Stepwise mutation of a nanobody against a Kazal domain protein

Target, a Kazal domain protein from a Flavobacteriaceae bacterium (possibly one domain of a longer protein): MLVSPALLMGCTANKVIEDPCLGPAKNTPCTKEYRPVCGCDNKTYSNDCTAAAAGVKSWSPGACDEE
Starting binder, a nanobody of 126 residues: QVQLVESGGGLVQAGGSLRLSCAVSGRTRGIYLMGWFRQAPGKEREFVATIFWSTGTTLYADSVKGRFTISRDTAKNMVFLQMNSLKIEDTALYYCAVAPASERYVEITVSTYRYWGQGTQVTVSS

Structure prediction before any mutation:
Amino acid sequence: MLVSPALLMGCTANKVIEDPCLGPAKNTPCTKEYRPVCGCDNKTYSNDCTAAAAGVKSWSPGACDEE
Amino acid sequence: QVQLVESGGGLVQAGGSLRLSCAVSGRTRGIYLMGWFRQAPGKEREFVATIFWSTGTTLYADSVKGRFTISRDTAKNMVFLQMNSLKIEDTALYYCAVAPASERYVEITVSTYRYWGQGTQVTVSS
Repeated sequence: MLVSPALLMGCTANKVIEDPCLGPAKNTPCTKEYRPVCGCDNKTYSNDCTAAAAGVKSWSPGACDEE
Repeated sequence: QVQLVESGGGLVQAGGSLRLSCAVSGRTRGIYLMGWFRQAPGKEREFVATIFWSTGTTLYADSVKGRFTISRDTAKNMVFLQMNSLKIEDTALYYCAVAPASERYVEITVSTYRYWGQGTQVTVSS
């Protein structure tokens, strides 16, 4: 069963929220240039174009910290 | 990797205020969500408040809305919980917690948070 935010709200006290960092994803073609950025979603993107295509609203230069 | 130390707990009369602090050390760029949870004796750990680290967006349990405020200082890697209009039922051990992972839809529950502090006791008396 695909779980939607509405279904999660019906039977539990747990809250589900859409990440405020993310807007709609886009089918923007991007180069393969590696100039990594860390998105506001705390994910590393290969370049700013790929972050924007994923819908990320803001980012900082450089990869995110890795574990 | 990420270490959390809570402070600021104590004994306070009902109607009073208290401010909790949580200092975060280690790999601070791995922070996606910071949150406060609490556990009263004989009860399960329950959500209090959370903040999205990058955007500053906040979310509160219904039982604390309008009384508690979560905030963050990204320069000092700290998160705070300002607790006003305290009630006897707010008595609990308060935990700071960090979620390093991200998803488009985030469930706010204990399992979402990977790293936890040892807790700081808040006791509200009449």

Residues were numbered sequentially along each chain, not by an antibody scheme. Structures and outcomes alike came from a structure prediction model's view of the interface; none was measured in a laboratory. Each step tested one or more mutations on the template, meaning the best design up to that point, and a variant became the new template only if it was predicted to bind better.

The site on the target combined a strand (K15 to E18), neighboring loops (D19 to G23, C40 and D41), N42, and an acidic stretch near the C-terminus (D65, E66, E67). It was therefore largely acidic, with a greasy patch around I17, P20 and L22 and a positive charge at K15. In the starting binder, CDR3 ran along the target strand, with backbone hydrogen bonds from R104, V106 and I108 to D19, I17 and K15. CDR2 placed F52 against I17, D19 and P20. CDR1 brought Y32 to D19, D41 and N42, and R27 and R29 to the acidic stretch.

Step 1 tested E103G in CDR3. Model output for E103G: improved binding to the target. The binder's E103 had only grazed D19 on the target, and G103 made similarly light contact with D19, L22 and K43. Removing a negative charge beside the acidic D19 may have helped. E103G was carried forward.

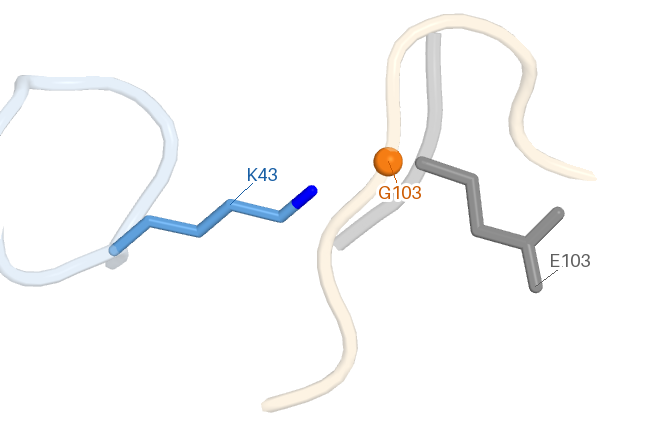
Close-up of E103G, with the old side chain in gray, the new one in orange and the target's K43 in blue. In every panel, a dashed line is a polar contact in that particular model; only those that persist from model to model count as bonds in the text.

Step 2 combined Y32Q in CDR1 with V106I in CDR3. From what the model said, the pair likely diminished binding. Y32 had hydrogen-bonded to D19 and lain against D19, D41 and N42; Q32 kept only the hydrogen bond. I106 retained the backbone hydrogen bonds to I17 and added contact with D19. Loss of the aromatic ring is a plausible cause, although the two mutations were not separated. The template was unchanged.

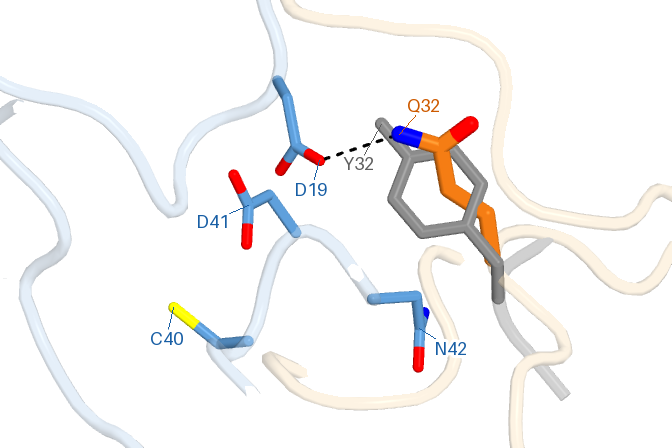
Close-up of Y32Q, with the target's D19, C40, D41 and N42.

Step 3 combined R29Y in CDR1 with E107M in CDR3. Together, R29Y and E107M weakened predicted binding by a large margin. In the template, R29 touched D65, while E107 hydrogen-bonded to N14 and also contacted V16. The model gave neither replacement a reliable position. Methionine's lack of charge may have cost the polar contact with N14, but the share of each mutation is unknown. The template was kept.

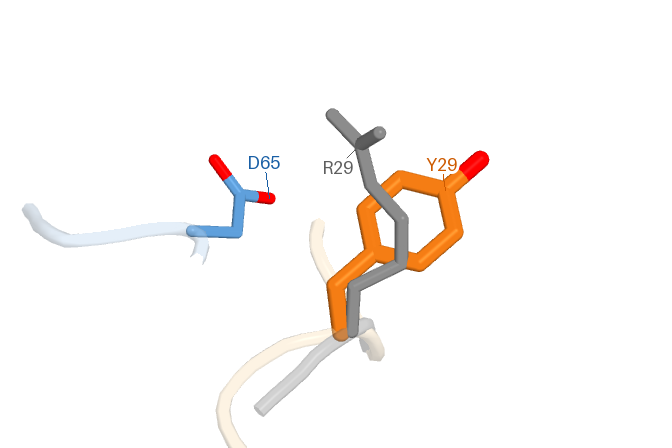
Close-up of R29Y, laid onto the earlier design's pose, with the target's D65.

Step 4 tested S54R in CDR2. S54R, when placed in the template, left predicted binding about where it was. S54 had hydrogen-bonded to the backbone of C40; R54 still touched C40 and hydrogen-bonded to N42 instead. Nearby, T55 moved its contact from P20 to C40, and L59 lost K15. These gains and losses probably offset one another. S54R was not carried forward.

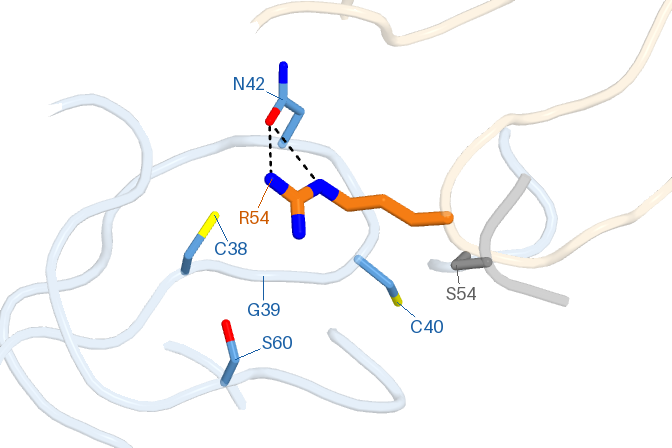
Close-up of S54R, with the target's C38, G39, C40, N42 and S60.

Step 5 examined E107D in CDR3. Predicted call: reduced binding. D107 still met V16 but lost the contact and hydrogen bond that E107 had made with N14. Around K15, the binder's L59, Y60 and D62 also lost their contacts, including a salt bridge from D62, while T109 gained one. Aspartate keeps the charge but is shorter, which probably left N14 out of reach. The template stood.

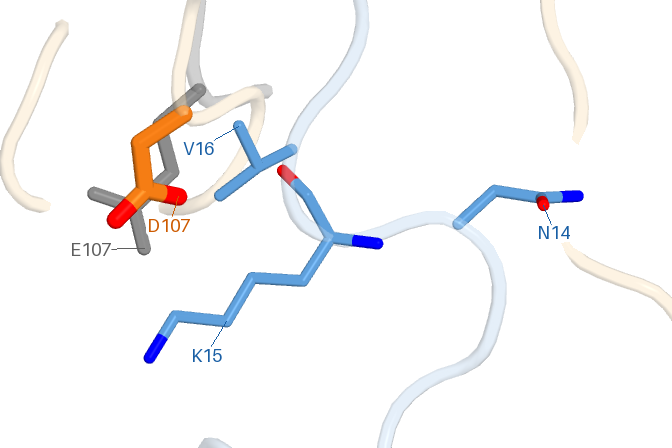
Close-up of E107D, with the target's N14, K15 and V16.

Step 6 tested Y32M in CDR1. Model output for Y32M: impaired binding to the target. The hydrogen bond from Y32 to D19 disappeared, as did its contacts with D41 and N42, leaving M32 with a faint touch on D19. With no other mutation present, this result pointed to the tyrosine itself, whose ring and hydroxyl group methionine lacks. The template was retained.

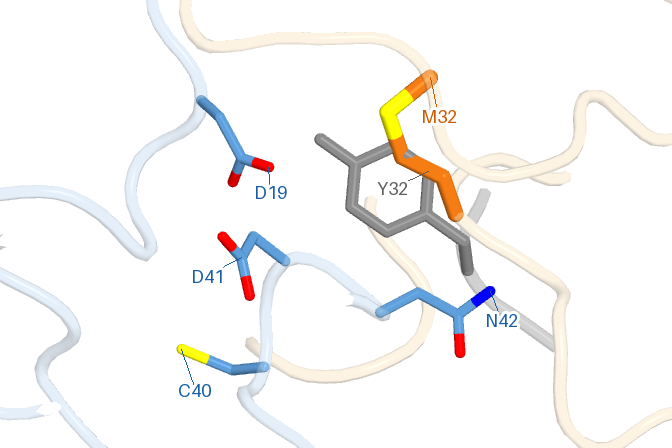
Close-up of Y32M, with the target's D19, C40, D41 and N42.

Step 7 combined P100Y with S102G, both in CDR3. From what the model said, the pair likely enhanced binding. P100 had no steady contact in the template, whereas Y100 made a backbone hydrogen bond to N42. S102 had lightly touched D41 and K43, and G102 touched only K43. The new hydrogen bond may have contributed, but it came from the backbone, so it did not show that the tyrosine ring mattered. Both mutations were carried forward.

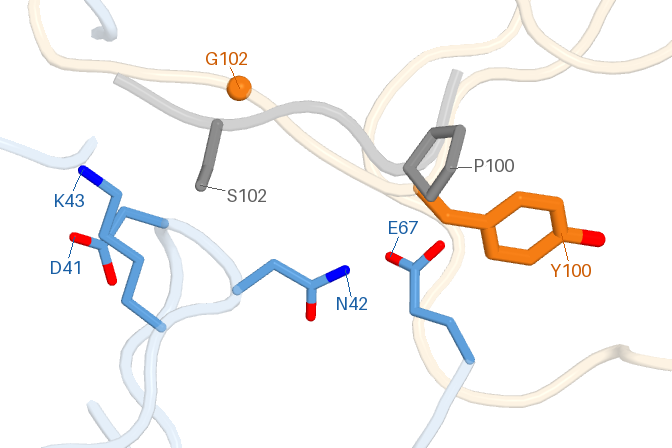
Close-up of S102G and P100Y, with the target's D41, N42, K43 and E67.

Step 8 combined Y32N in CDR1 with R104V in CDR3. Together, Y32N and R104V weakened predicted binding severely. R104 had been heavily engaged, with a salt bridge to E18, contact with L22, side-chain hydrogen bonds to the backbone of G23 and A54, and a backbone pairing with D19. Neither N32 nor V104 was placed with confidence. Valine can supply neither the charge nor the side-chain hydrogen bonds of arginine, a likely part of the loss alongside the missing tyrosine. The template remained in place.

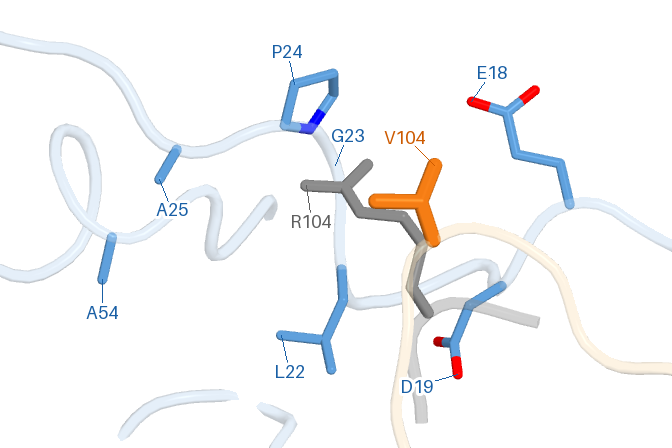
Close-up of R104V, with the target's E18, D19, L22, G23, P24, A25 and A54.

Step 9 combined R29I in CDR1 with Y100P and Y105T in CDR3. The three mutations, when placed in the template, favorably shifted predicted binding to the target. R29 gave up a salt bridge with D65, and I29 lay against E67. P100, the starting residue restored, kept the backbone hydrogen bond to N42 and added contact with E67. T105 stayed against E18, as Y105 had. G30 exchanged its backbone hydrogen bond to N42 for a pairing with the backbone of E66. The contacts did not show which mutation was responsible. All three were carried forward.

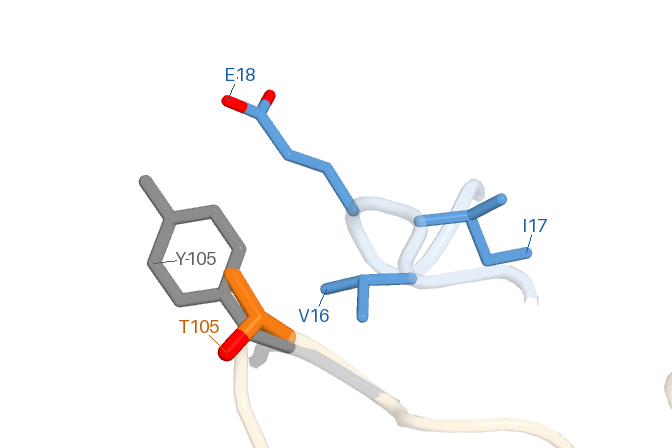
Close-up of Y105T, with the target's V16, I17 and E18.

Step 10 combined G30N in CDR1 with P100N and G103H in CDR3. Predicted call: strongly reduced binding. N30 touched N42 and D65 but lost the backbone pairing that G30 had made with E66. N100 kept the contacts of P100, and H103 only brushed D19. Elsewhere, R27 lost its hydrogen bond to the backbone of E67 and T28 lost D65, while T105 gained a hydrogen bond to E18. The weakened hold on the acidic stretch may explain part of the drop, but no single mutation could be blamed. The template did not change.

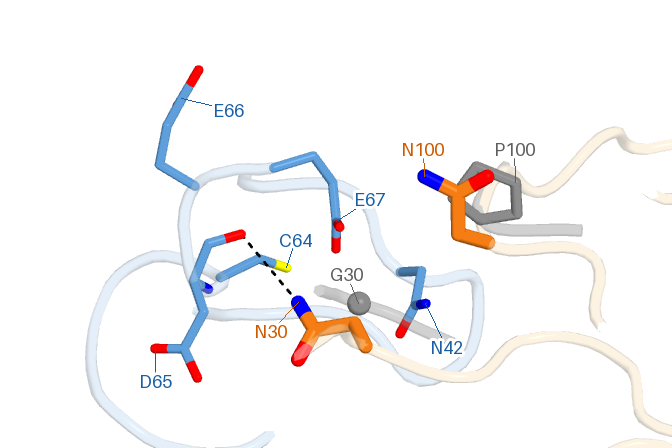
Close-up of G30N and P100N, with the target's N42, C64, D65, E66 and E67.

Step 11 combined F52Y in CDR2 with P100S and R104P in CDR3. Model output for this set: greatly impaired binding to the target. F52 had covered I17, D19 and P20; P100 had contacted N42 and E67; R104 had held D19, L22, G23 and A54. None of the replacements settled into a dependable position. Proline cannot reproduce arginine's side-chain hydrogen bonds, a probable contributor, though the three effects remained entangled. The template was kept.

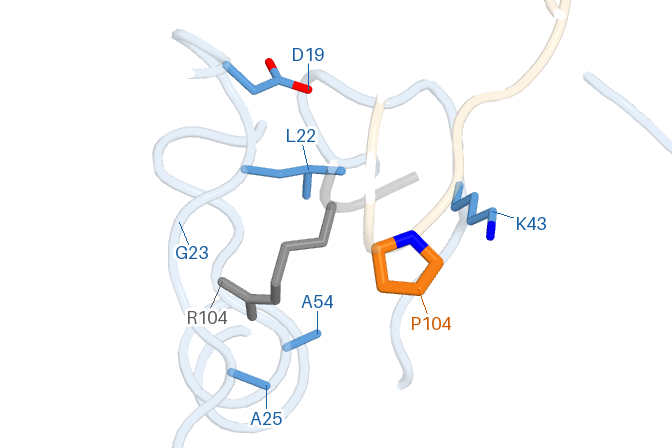
Close-up of R104P, with the target's D19, L22, G23, A25, K43 and A54.

Step 12 combined Y32K in CDR1 with E107Y in CDR3. From what the model said, the pair likely diminished binding, and by a wide margin. Y32 had again been bonded to D19 and resting on D41 and N42, and E107 had been bonded to N14. Both new side chains were left without a trustworthy placement. Lysine's positive charge near two aspartates evidently did not compensate for the lost aromatic ring, though E107Y may have done equal harm. Neither mutation was adopted.

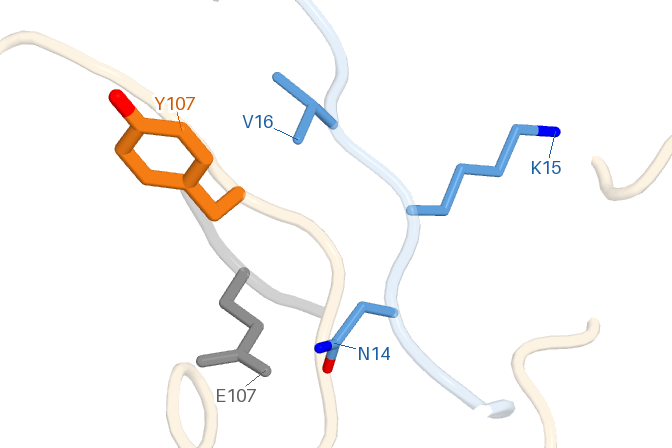
Close-up of E107Y, with the target's N14, K15 and V16.

Step 13 tested I108A in CDR3. I108A weakened predicted binding greatly. I108 had paired with K15 through its backbone and also covered K15 with its side chain; A108 had no reliable pose. Since this mutation stood alone, the loss probably reflected the smaller hydrophobic side chain. The template was unchanged.

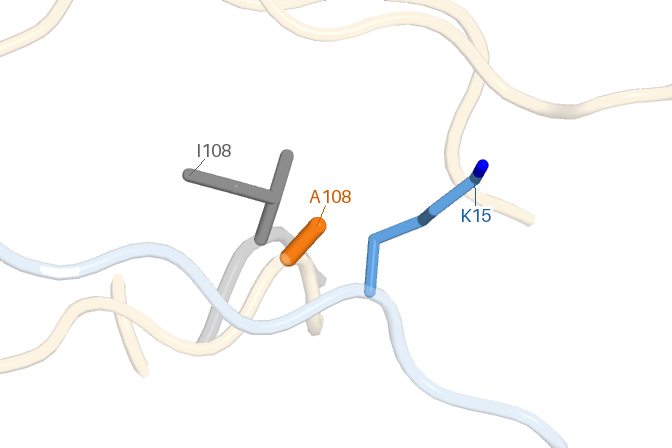
Close-up of I108A, with the target's K15.

Step 14 combined G30H in CDR1 with T105V in CDR3. The pair, when placed in the template, unfavorably shifted predicted binding to the target, and strongly so. H30 contacted D65 and hydrogen-bonded to its backbone, but the pairing of G30 with E66 was gone. V105 made only faint contact with V16, I17 and E18. R27, T28 and I108 also lost contacts with E67, D65 and K15, respectively. Replacing polar threonine with valine beside E18 may have hurt, but G30H was not tested separately. The template stood.

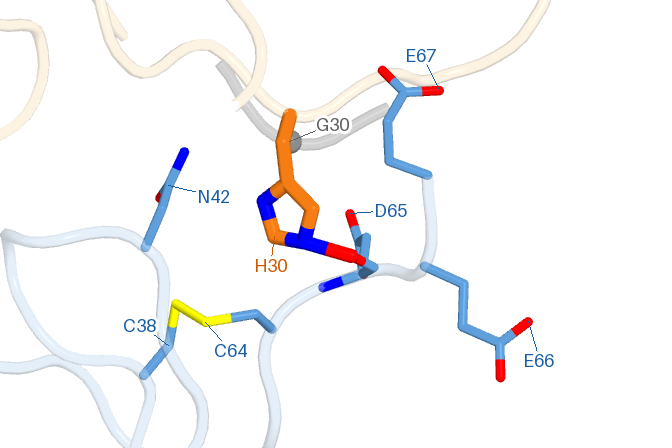
Close-up of G30H, with the target's C38, N42, C64, D65, E66 and E67.

Step 15 examined G103Y in CDR3. Predicted call: sharply reduced binding. G103 had only skimmed D19 and K43, and Y103 had no confident position. A large ring was probably too bulky for a spot that glycine filled so lightly. The template was retained.

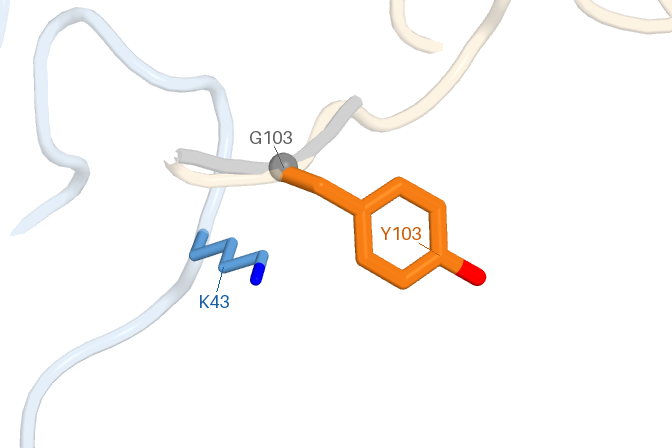
Close-up of G103Y, with the target's K43.

Step 16 combined S54G with T57V, both in CDR2. Model output for S54G with T57V: improved binding to the target. G54 lost the hydrogen bond to the backbone of C40 and barely reached that residue, while V57 stayed against P20. D62 lost its salt bridge with K15, and I108 its side-chain contact there. Valine's greater hydrophobicity may suit P20, but the contact changes alone did not account for the gain. Both mutations were carried forward.

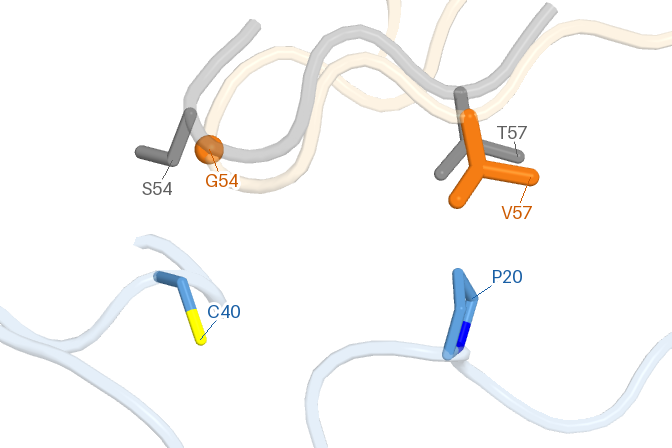
Close-up of S54G and T57V, with the target's P20 and C40.

Step 17 combined R27G in CDR1 with I108W in CDR3. From what the model said, the pair likely diminished binding by a large amount. R27 had hydrogen-bonded to the backbone of E67, and I108 had paired with K15 through its backbone. The model could not place either replacement with confidence. Glycine has no side chain to replace arginine's hydrogen bond, and tryptophan is much larger than isoleucine; either change could have been costly. The template was kept.

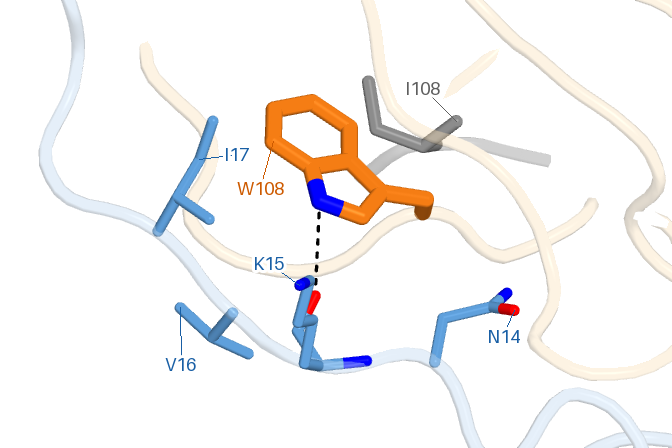
Close-up of I108W, with the target's N14, K15, V16 and I17.

Step 18 tested F52E in CDR2. F52E weakened predicted binding severely. F52 had rested on I17, D19 and P20, and E52 had no dependable pose. A negative charge probably fits poorly beside D19 and against the hydrophobic I17 and P20. The mutation was rejected.

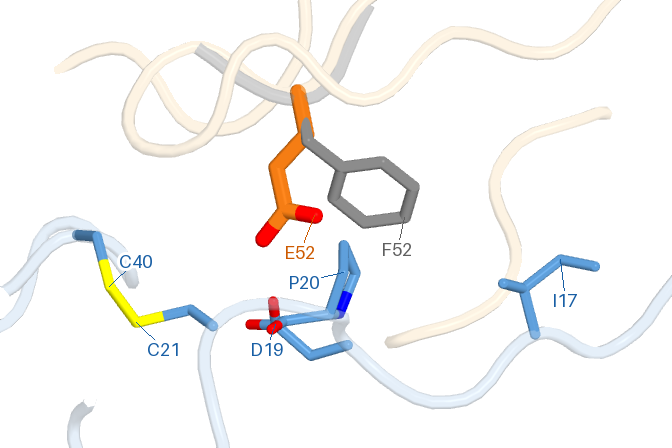
Close-up of F52E, laid onto the earlier design's pose, with the target's I17, D19, P20, C21 and C40.

The best design was therefore the step 16 variant, predicted to bind far better than the starting binder. It differed by R29I, S54G, T57V, S102G, E103G and Y105T.

Final binder: QVQLVESGGGLVQAGGSLRLSCAVSGRTIGIYLMGWFRQAPGKEREFVATIFWGTGVTLYADSVKGRFTISRDTAKNMVFLQMNSLKIEDTALYYCAVAPAGGRTVEITVSTYRYWGQGTQVTVSS

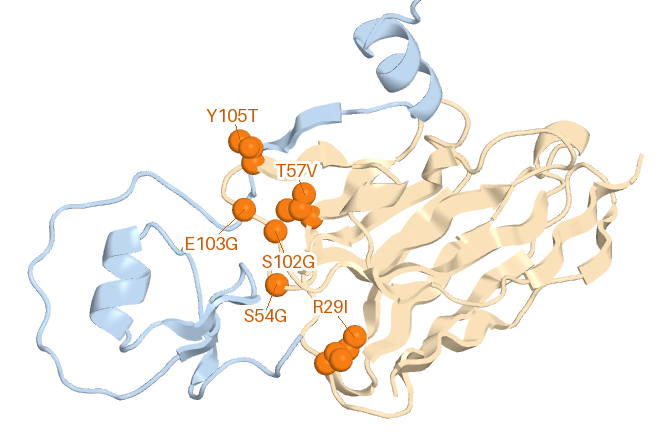
The whole final complex, with the target in pale blue, the binder in pale orange and the side chains that differ from the start as orange spheres.

Overall, the predictions favored a binder whose CDR3 backbone paired with the K15 to D19 strand while a few side chains anchored its edges. Position 32 called for tyrosine, which met D19, D41 and N42: methionine alone was worse, and glutamine, asparagine and lysine all appeared in losing combinations. Position 52 favored phenylalanine over I17 and P20; glutamate alone was very costly, and tyrosine failed only in company. Position 108 favored isoleucine, since alanine alone was much too small and tryptophan lost within a pair. Position 107 favored glutamate, as even the shorter aspartate was worse.

Position 103 favored glycine, with no acidic charge and no large ring. Arginine at 104 and 27 appeared valuable for its hydrogen bonds to the target's backbone, and glycine at 30 for its pairing with E66, but every test of these positions included other mutations. Position 54 was tolerant: arginine was neutral, and glycine was part of an improvement. Isoleucine at 29, valine at 57, glycine at 102 and threonine at 105 also arrived in improving combinations, so their separate merits remain uncertain. The predictions advise against adding acidic side chains near D19, trimming the hydrophobic contacts, or crowding position 103.